The starting design is a 125-residue nanobody set against a Bacteroidota protein that contains the N-terminal domain of the thiol:disulfide interchange protein DsbD. It sits mainly on the target's loops and reaches them with all three CDRs. The complexes described here are computed, and every binding outcome is inferred from them rather than measured.

Target sequence: MEKHCAMKDMRTIALALSLFAGLPLSAQLNPVSWTFESRALGEGEYELVMTADLDPGWNIYSQYLESDDGPVRTSFYFELPDGVELLGKTSEEGHRKEGYDSLFDMNVVKFSGRVVFRQRVKAPAGGHIQGAVEYMTCDDERCLPPREVPFSIALQ

Starting nanobody: EVQLLESGGGLVQPGGSLRLSCAASGRTDKIYLMGWFRQAPGKGREFVATIWRSGKVTYYGDSVKGRFTISRDNSKNTAYLQMNSLRAEDTAVYYCAAAPRPSSFTLSPSSYIYWGQGTQVTVSS

Backbone model:
């Protein structure tokens, strides 16, 4: 009587097969994800919070390395229009490792997993803090080229 | 205060190989990055490869990945570019370059302070 069943699983099988078709993968690794936010501290002060989430096995490097001869350190650049002032240094909190790094043949300070950088500022309410972060990331075998990521942090 | 001298250029058939050398002299303690750029007639300088002082961190231009290999021997203050599977579009003057430290512009000519005079590589039937 009614024999009109259509198979709808062909797309799923074809997708799985095409993933193994041997096409060259020009995959662009992006093992570091950045988020940027702020917290009001009261009395015109804010805490800028810059967070890096790293894929397993990947590291970024401390802002406060003793030498410029190794990896590119993490560096924050903040635009400071009238009424905006940085208070103190940018802090680093995360899974910290200090020691010899064979990719650079030197001692370094690096972070894995999640690392949170905090910067206190004095600023007018309701604006944004513009800037950029420069960083380099490596796993045990290789490094990606250093990158610069622009940001616009709402003061809330 | 740093001098770079390239050698090993020449004429080669498509599919052939060449090995370029770049010998550094002078204040070689100022050299952290060594790299290669190339310039074909009427074009700007194209990034080819770079290698960090440790010898273990390298970057390659997309057009040469898998065909070219950069290496360095710090005891001789020399970098090498092994060029395999050469093509007509690899024809260019190849320049050695060096820098005292890395940056986010490591793949750009602007990151390099010291330059050699160049060596011609010609790939032709």
């Amino acid at each position: 009587m009614e024999k009109h069943c259509a198979m709808k699983d062909m797309r799923t099988i074809a997708l799985a097969l095409s993933l193994f078709a041997g096409l060259p993968l020009s995959a662009q690794l992006n093992p570091v994800s950045w988020t940027f936010e702020s917290r009001a501290l009261g009395e015109g002060e804010y805490e800028l919070v810059m967070t890096a989430d790293l894929d397993p096995g990947w590291n970024i490097y401390s802002q406060y390395l003793e030498s410029d001869d190794g990896p590119v350190r993490t560096s924050f650049y903040f635009e400071l229009p009238d009424g905006v002032e940085l208070l103190g240094k940018t802090s680093e909190e995360g899974h910290r490792k200090e020691g010899y790094d064979s990719l650079f043949d030197m001692n370094v300070v690096k972070f894995s997993g999640r690392v949170v950088f905090r910067q206190r500022v004095k600023a007018p309410a309701g604006g944004h803090i513009q800037g950029a972060v420069e960083y380099m990331t490596c796993d045990d075998e290789r490094c990606l080229p250093p990158r610069e990521v622009p940001f616009s942090i709402a003061l809330q | 205060e740093v001098q770079l001298l390239e050698s090993g250029g020449g004429l080669v058939q498509p599919g052939g190989s060449l090995r370029l050398s770049c010998a550094a002299s002078g204040r070689t303690d100022k050299i952290y990055l060594m790299g290669w750029f190339r310039q074909a007639p009427g074009k700007g300088r194209e990034f080819v490869a770079t290698i960090w002082r440790s010898g273990k961190v390298t970057y390659y231009g997309d057009s040469v990945k898998g065909r070219f290999t950069i290496s360095r021997d710090n005891s001789k203050n020399t970098a090498y570019l092994q060029m395999n599977s050469l093509r007509a579009e690899d024809t260019a003057v190849y320049y050695c370059a060096a820098a005292p430290r890395p940056s986010s512009f490591t793949l750009s000519p602007s990151s390099y302070i010291y330059w050699g005079q160049g060596t011609q590589v010609t790939v032709s039937s």

Numbering is sequential along each chain, not by an antibody scheme. In CDR1, Tyr32 lies on target Asp69 and Gly70. In CDR2, Trp52, Ser54, Lys56 and Val57 gather around target Leu103 and Phe104, while Tyr59 meets target Leu144 and Pro145. In CDR3, Arg101 forms a salt bridge with target Asp68, Pro102 rests on target Val72, Ser104 hydrogen-bonds to target Glu134, and Leu107 touches target Pro145. Each round makes a swap in the baseline, the best design so far.

In round 1, the model says p.Ser104Gly greatly weakens the interface. The CDR3 serine hydrogen-bonds to target Glu134 through both backbone and side chain, and lies against target Pro146 and Arg147. Glycine yields no reliable pose, probably because it removes the hydroxyl and loosens the loop. Ser104 stays.

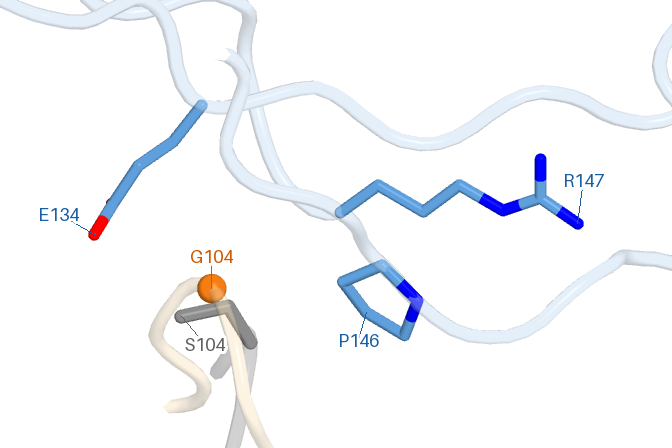
Binder p.Ser104Gly beside target Glu134, Pro146 and Arg147, with the old side chain gray, the new one orange and target residues blue. In every panel, a dashed line is a polar contact in that particular model; a bond that most other predictions lack is treated as absent in the text.

With p.Lys56Trp applied in round 2, binding is presumably much reduced. The CDR2 lysine donates a hydrogen bond to the backbone of target Ser102, touches target Leu103 and pairs with target Asp105. Tryptophan replaces that flexible, charged arm with a rigid ring, and the complex becomes uncertain. The baseline is unchanged.

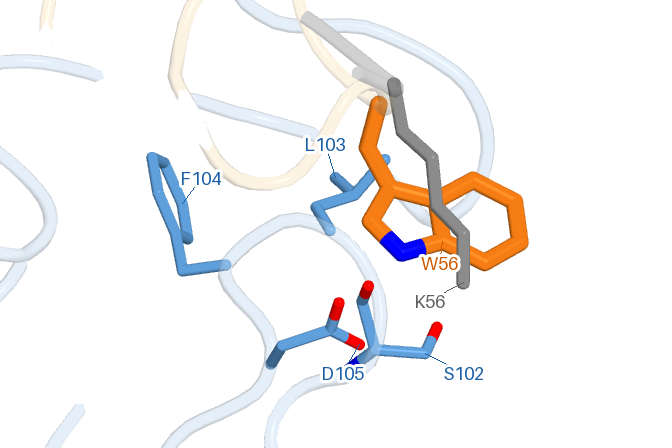
Binder p.Lys56Trp, overlaid on the earlier pose, near target Ser102, Leu103, Phe104 and Asp105.

Predicted affinity following p.Tyr59His, in round 3, falls steeply from the baseline. Tyrosine lies against target Leu144 and Pro145 and hydrogen-bonds to the Leu144 backbone. Histidine is aromatic too, but may be too short to reach that backbone. The model cannot place this variant with confidence, and Tyr59 remains.

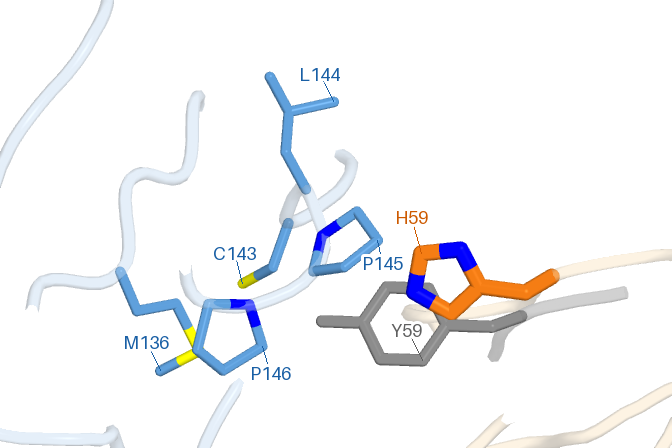
Binder p.Tyr59His near target Met136, Cys143, Leu144, Pro145 and Pro146.

For p.Ser103Gly in round 4, the computed verdict is strongly unfavorable. This CDR3 serine only grazes target Val72, Glu134 and Pro146, so its contacts hardly explain why the pose becomes unreliable. Glycine may add too much flexibility next to binder Ser104. The swap is dropped.

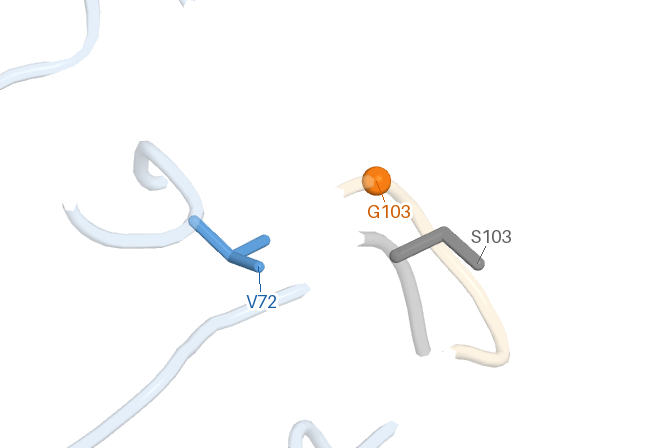
Binder p.Ser103Gly beside target Val72.

In round 5, the model indicates that p.Tyr32Asn strengthens the interface. Tyrosine rests on target Asp69 and Gly70 and hydrogen-bonds to the backbone of both, whereas asparagine keeps just the bond to Asp69. The contacts do not account for the gain, though a compact amide may fit this acidic loop more easily than a ring. Asn32 enters the baseline.

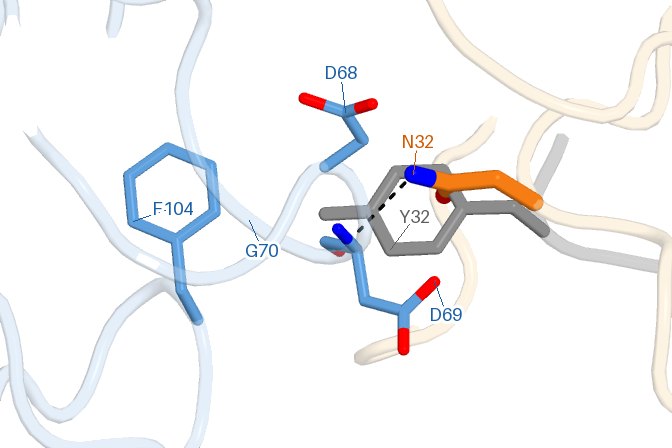
Binder p.Tyr32Asn near target Asp68, Asp69, Gly70 and Phe104.

Once p.Val57Lys is applied in round 6, binding is expected to be far weaker. The CDR2 valine nestles against target Leu103, Phe104 and Cys143. A long, charged side chain seems ill suited to that small nonpolar site, and no dependable pose emerges. Val57 is kept.

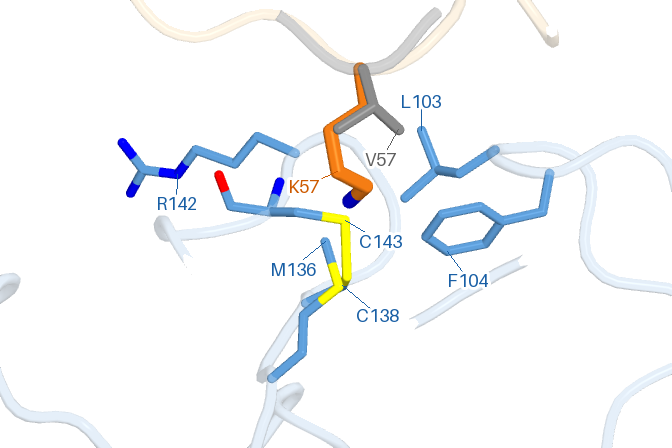
Binder p.Val57Lys, overlaid on the earlier pose, near target Leu103, Phe104, Met136, Cys138, Arg142 and Cys143.

Modelled affinity after p.Tyr59Pro, in round 7, drops sharply. Tyrosine now spans target Leu144, Pro145 and Pro146, still bonded to the Leu144 backbone. Proline has neither the reach nor a hydrogen-bond donor, and may also distort the binder's strand. Its placement is uncertain, and the baseline stands.

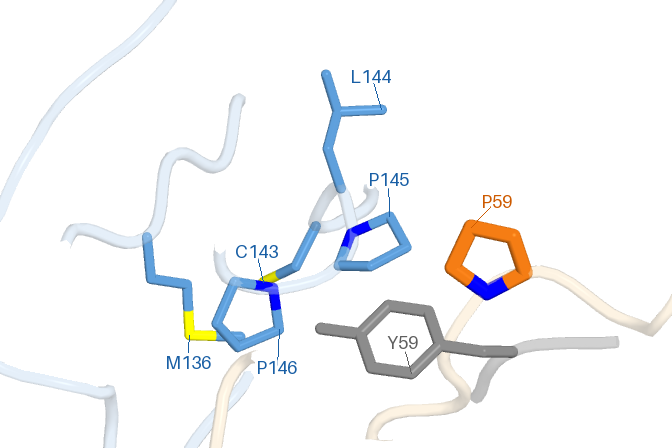
Binder p.Tyr59Pro, overlaid on the earlier pose, near target Met136, Leu144, Pro145 and Pro146.

Turning to p.Trp52Tyr in round 8, the predicted verdict is favorable. The CDR2 tryptophan touches target Gly70, Pro71, Phe104 and Met136, and tyrosine retains Phe104 and Met136. Meanwhile, binder Asn32 gains hydrogen bonds to the backbone of target Asp68 and Gly70. The smaller ring may let that loop settle against CDR1 while still covering the hydrophobic patch. Tyr52 joins Asn32 in the baseline.

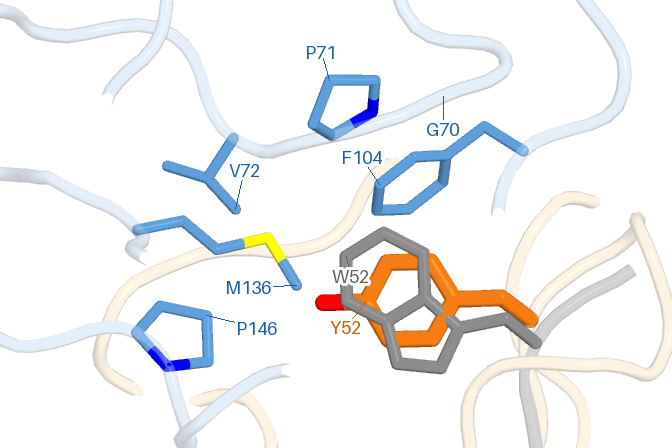
Binder p.Trp52Tyr near target Gly70, Pro71, Val72, Phe104, Met136 and Pro146.

In round 9, the model has p.Tyr59Ile weakening the interface severely. Isoleucine reaches only target Pro145, giving up Pro146 and both the packing and the hydrogen bond at Leu144. Binder Asn32 also loses much of its hold on the target's acidic loop. Together with histidine and proline, this suggests that the site needs tyrosine's length and hydroxyl, and Tyr59 is retained.

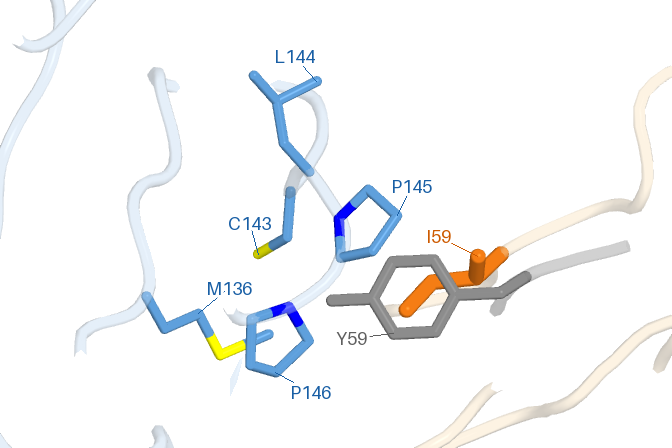
Binder p.Tyr59Ile near target Met136, Cys143, Leu144, Pro145 and Pro146.

With p.Val57His in place in round 10, binding is presumably far poorer. A polar ring replaces valine's close fit against target Leu103, Phe104 and Cys143, and the model finds no convincing arrangement. Like lysine, histidine may simply be too large here. The baseline keeps valine.

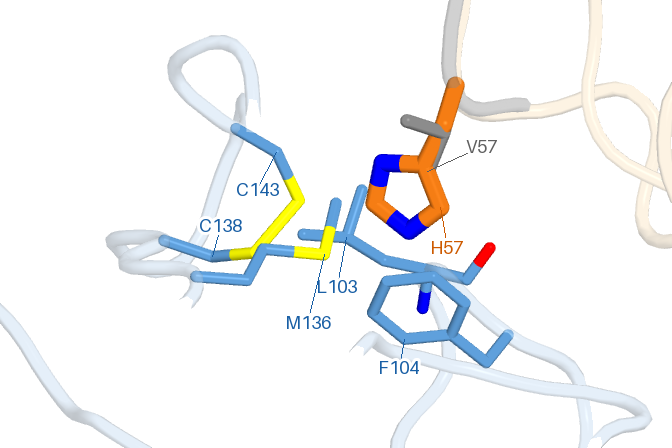
Binder p.Val57His, overlaid on the earlier pose, near target Leu103, Phe104, Met136, Cys138 and Cys143.

Computed affinity following p.Lys56Trp, tried in round 11 on the current baseline, decreases greatly. Tryptophan preserves the contact with target Leu103 but loses the hydrogen bond to the Ser102 backbone, and binder Asn32 lets go of target Gly70. Lysine shows no salt bridge to target Asp105 in this baseline, so that pairing is unlikely to be the whole reason it is preferred. Lys56 stays.

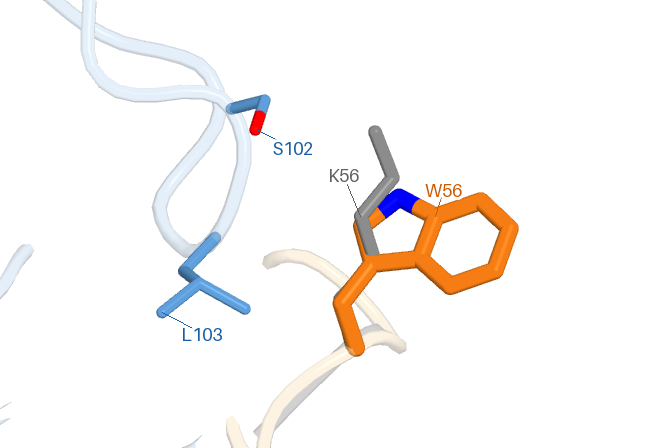
Binder p.Lys56Trp beside target Ser102 and Leu103.

Looking at p.Val57Tyr in round 12, the modelled verdict is heavily unfavorable. Where valine fits among target Leu103, Phe104 and Cys143, tyrosine gives no trustworthy pose. Its ring offers ample nonpolar surface, which points to size or shape as the difficulty. The swap is discarded.

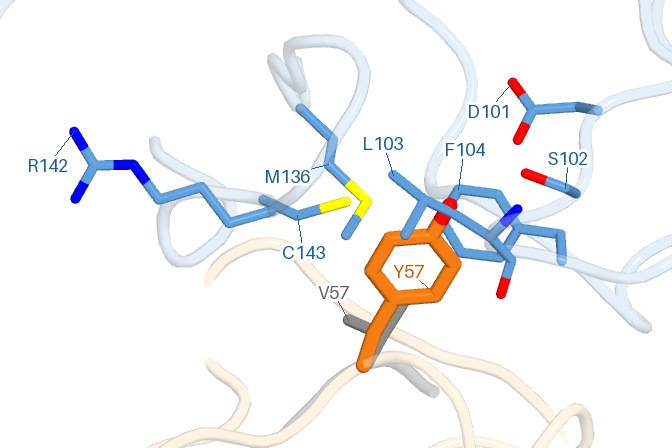
Binder p.Val57Tyr, overlaid on the earlier pose, near target Leu103, Phe104, Met136 and Cys143.

In round 13, the model says p.Ser54Gly leaves the interface much weaker. The CDR2 serine hydrogen-bonds to the backbone of target Leu103 and touches target Phe104, while glycine makes no lasting contact. Binder Asn32 also loses its bonds to target Asp68 and Gly70 and its packing against Asp69. The small hydroxyl may therefore help seat the wider interface, and Ser54 remains.

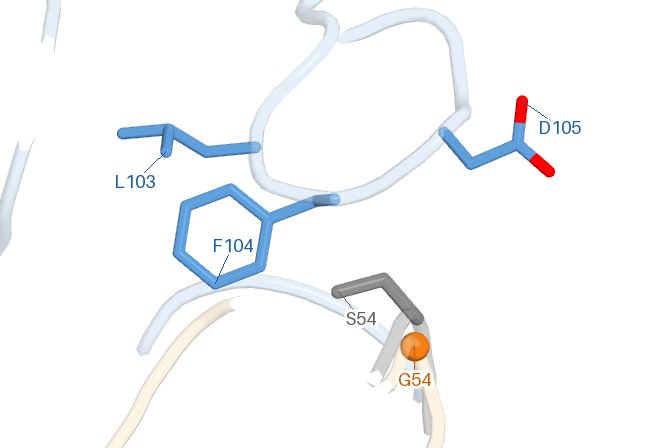
Binder p.Ser54Gly near target Leu103, Phe104 and Asp105.

With p.Ser104Asn applied in round 14, predicted binding is greatly reduced. Asparagine still touches target Glu134, but loses serine's hydrogen bonds to it and the contacts with target Pro146, Arg147 and Glu148. Binder Asn32 releases target Asp68 and Gly70 as well. Since glycine also fares badly, the site appears to need a hydroxyl on a short side chain. The baseline holds.

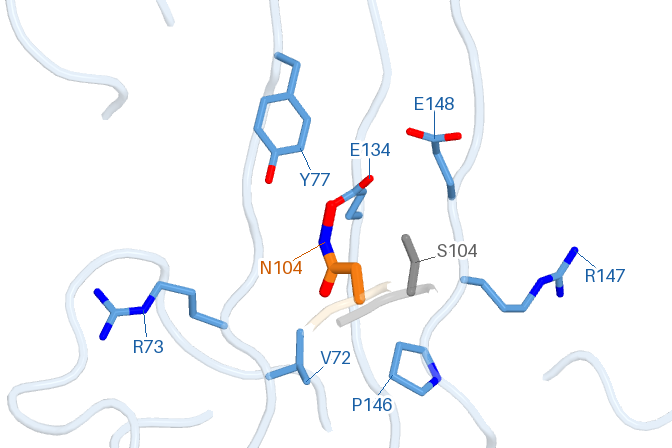
Binder p.Ser104Asn near target Val72, Glu134, Pro146, Arg147 and Glu148.

Expected affinity after p.Val57Trp, in round 15, is far below the baseline. Tryptophan leaves target Leu103 and Phe104 for Met136 and Pro146, stays on Cys143 and hydrogen-bonds to its backbone. The nanobody shifts, and binder Asn32 loses its bonds to the backbone of target Asp68, Asp69 and Gly70. New hydrogen bonds from binder Asn32, Tyr52 and Arg101 to that loop evidently do not compensate. Bulk again seems the likely cause, and Val57 stays.

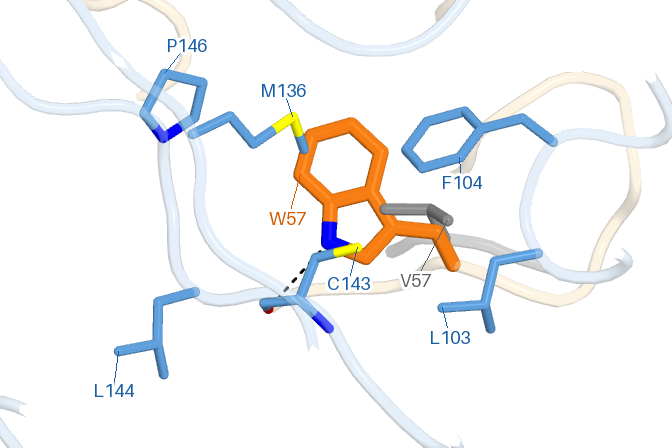
Binder p.Val57Trp near target Leu103, Phe104, Met136, Cys143, Leu144 and Pro146.

For p.Thr106Phe in round 16, the predicted verdict is favorable. The CDR3 threonine only brushes target Pro146, whereas phenylalanine lies against both Pro145 and Pro146. Aromatic faces pair well with proline rings, which plausibly explains the gain. Binder Arg53 also comes to rest on target Asp69, although binder Val57 loses target Leu103 and binder Ser104 loses target Glu148. Phe106 is carried forward.

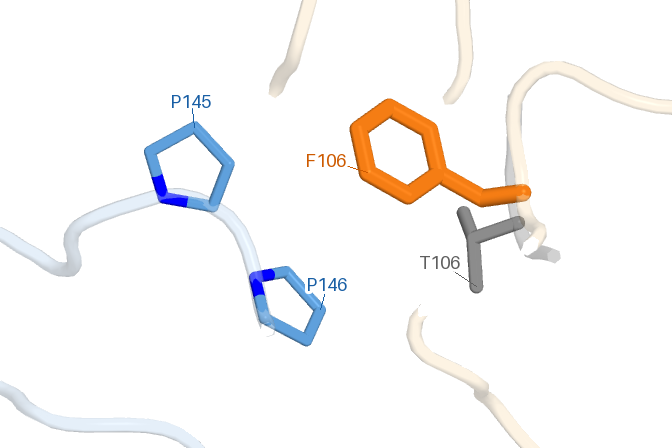
Binder p.Thr106Phe beside target Pro145 and Pro146, with the old binder overlaid on the new pose.

The best design overall combines p.Tyr32Asn, p.Trp52Tyr and p.Thr106Phe. Its interface is modelled with confidence, and it is predicted to bind far better than the starting nanobody.

Final nanobody: EVQLLESGGGLVQPGGSLRLSCAASGRTDKINLMGWFRQAPGKGREFVATIYRSGKVTYYGDSVKGRFTISRDNSKNTAYLQMNSLRAEDTAVYYCAAAPRPSSFFLSPSSYIYWGQGTQVTVSS

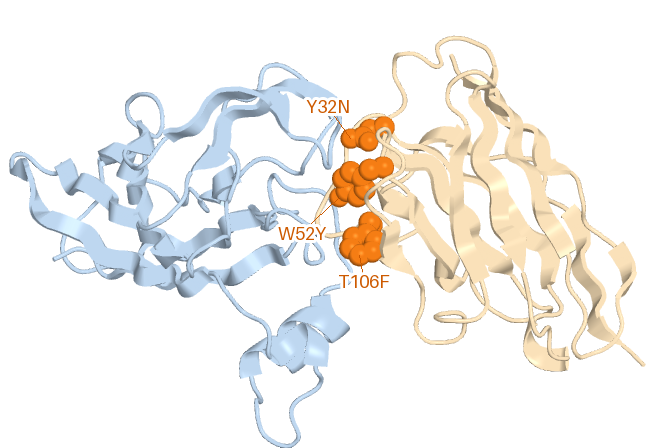
The whole final complex, with the target pale blue, the binder pale orange and the side chains that differ from the start as orange spheres.

Against this target, the predictions favor hydrogen bonds to exposed loop backbone, supported by nonpolar side chains of well-matched size. At the target's Asp68 to Gly70 loop, they favor a compact amide at binder position 32, with binder Arg53 and Arg101 pairing with Asp69 and Asp68, although neither arginine is varied here. Around target Ser102 to Phe104, they favor the backbone-binding side chains of binder Ser54 and Lys56, a moderately sized aromatic at 52 and a small hydrophobic residue at 57. Along target Leu144 to Pro146, they favor tyrosine at binder 59 and phenylalanine at 106, while target Glu134 is best met by serine at binder 104. They disfavor glycine at binder 54, 103 or 104, asparagine at 104, tryptophan at 56, larger residues at 57 and shorter ones at 59.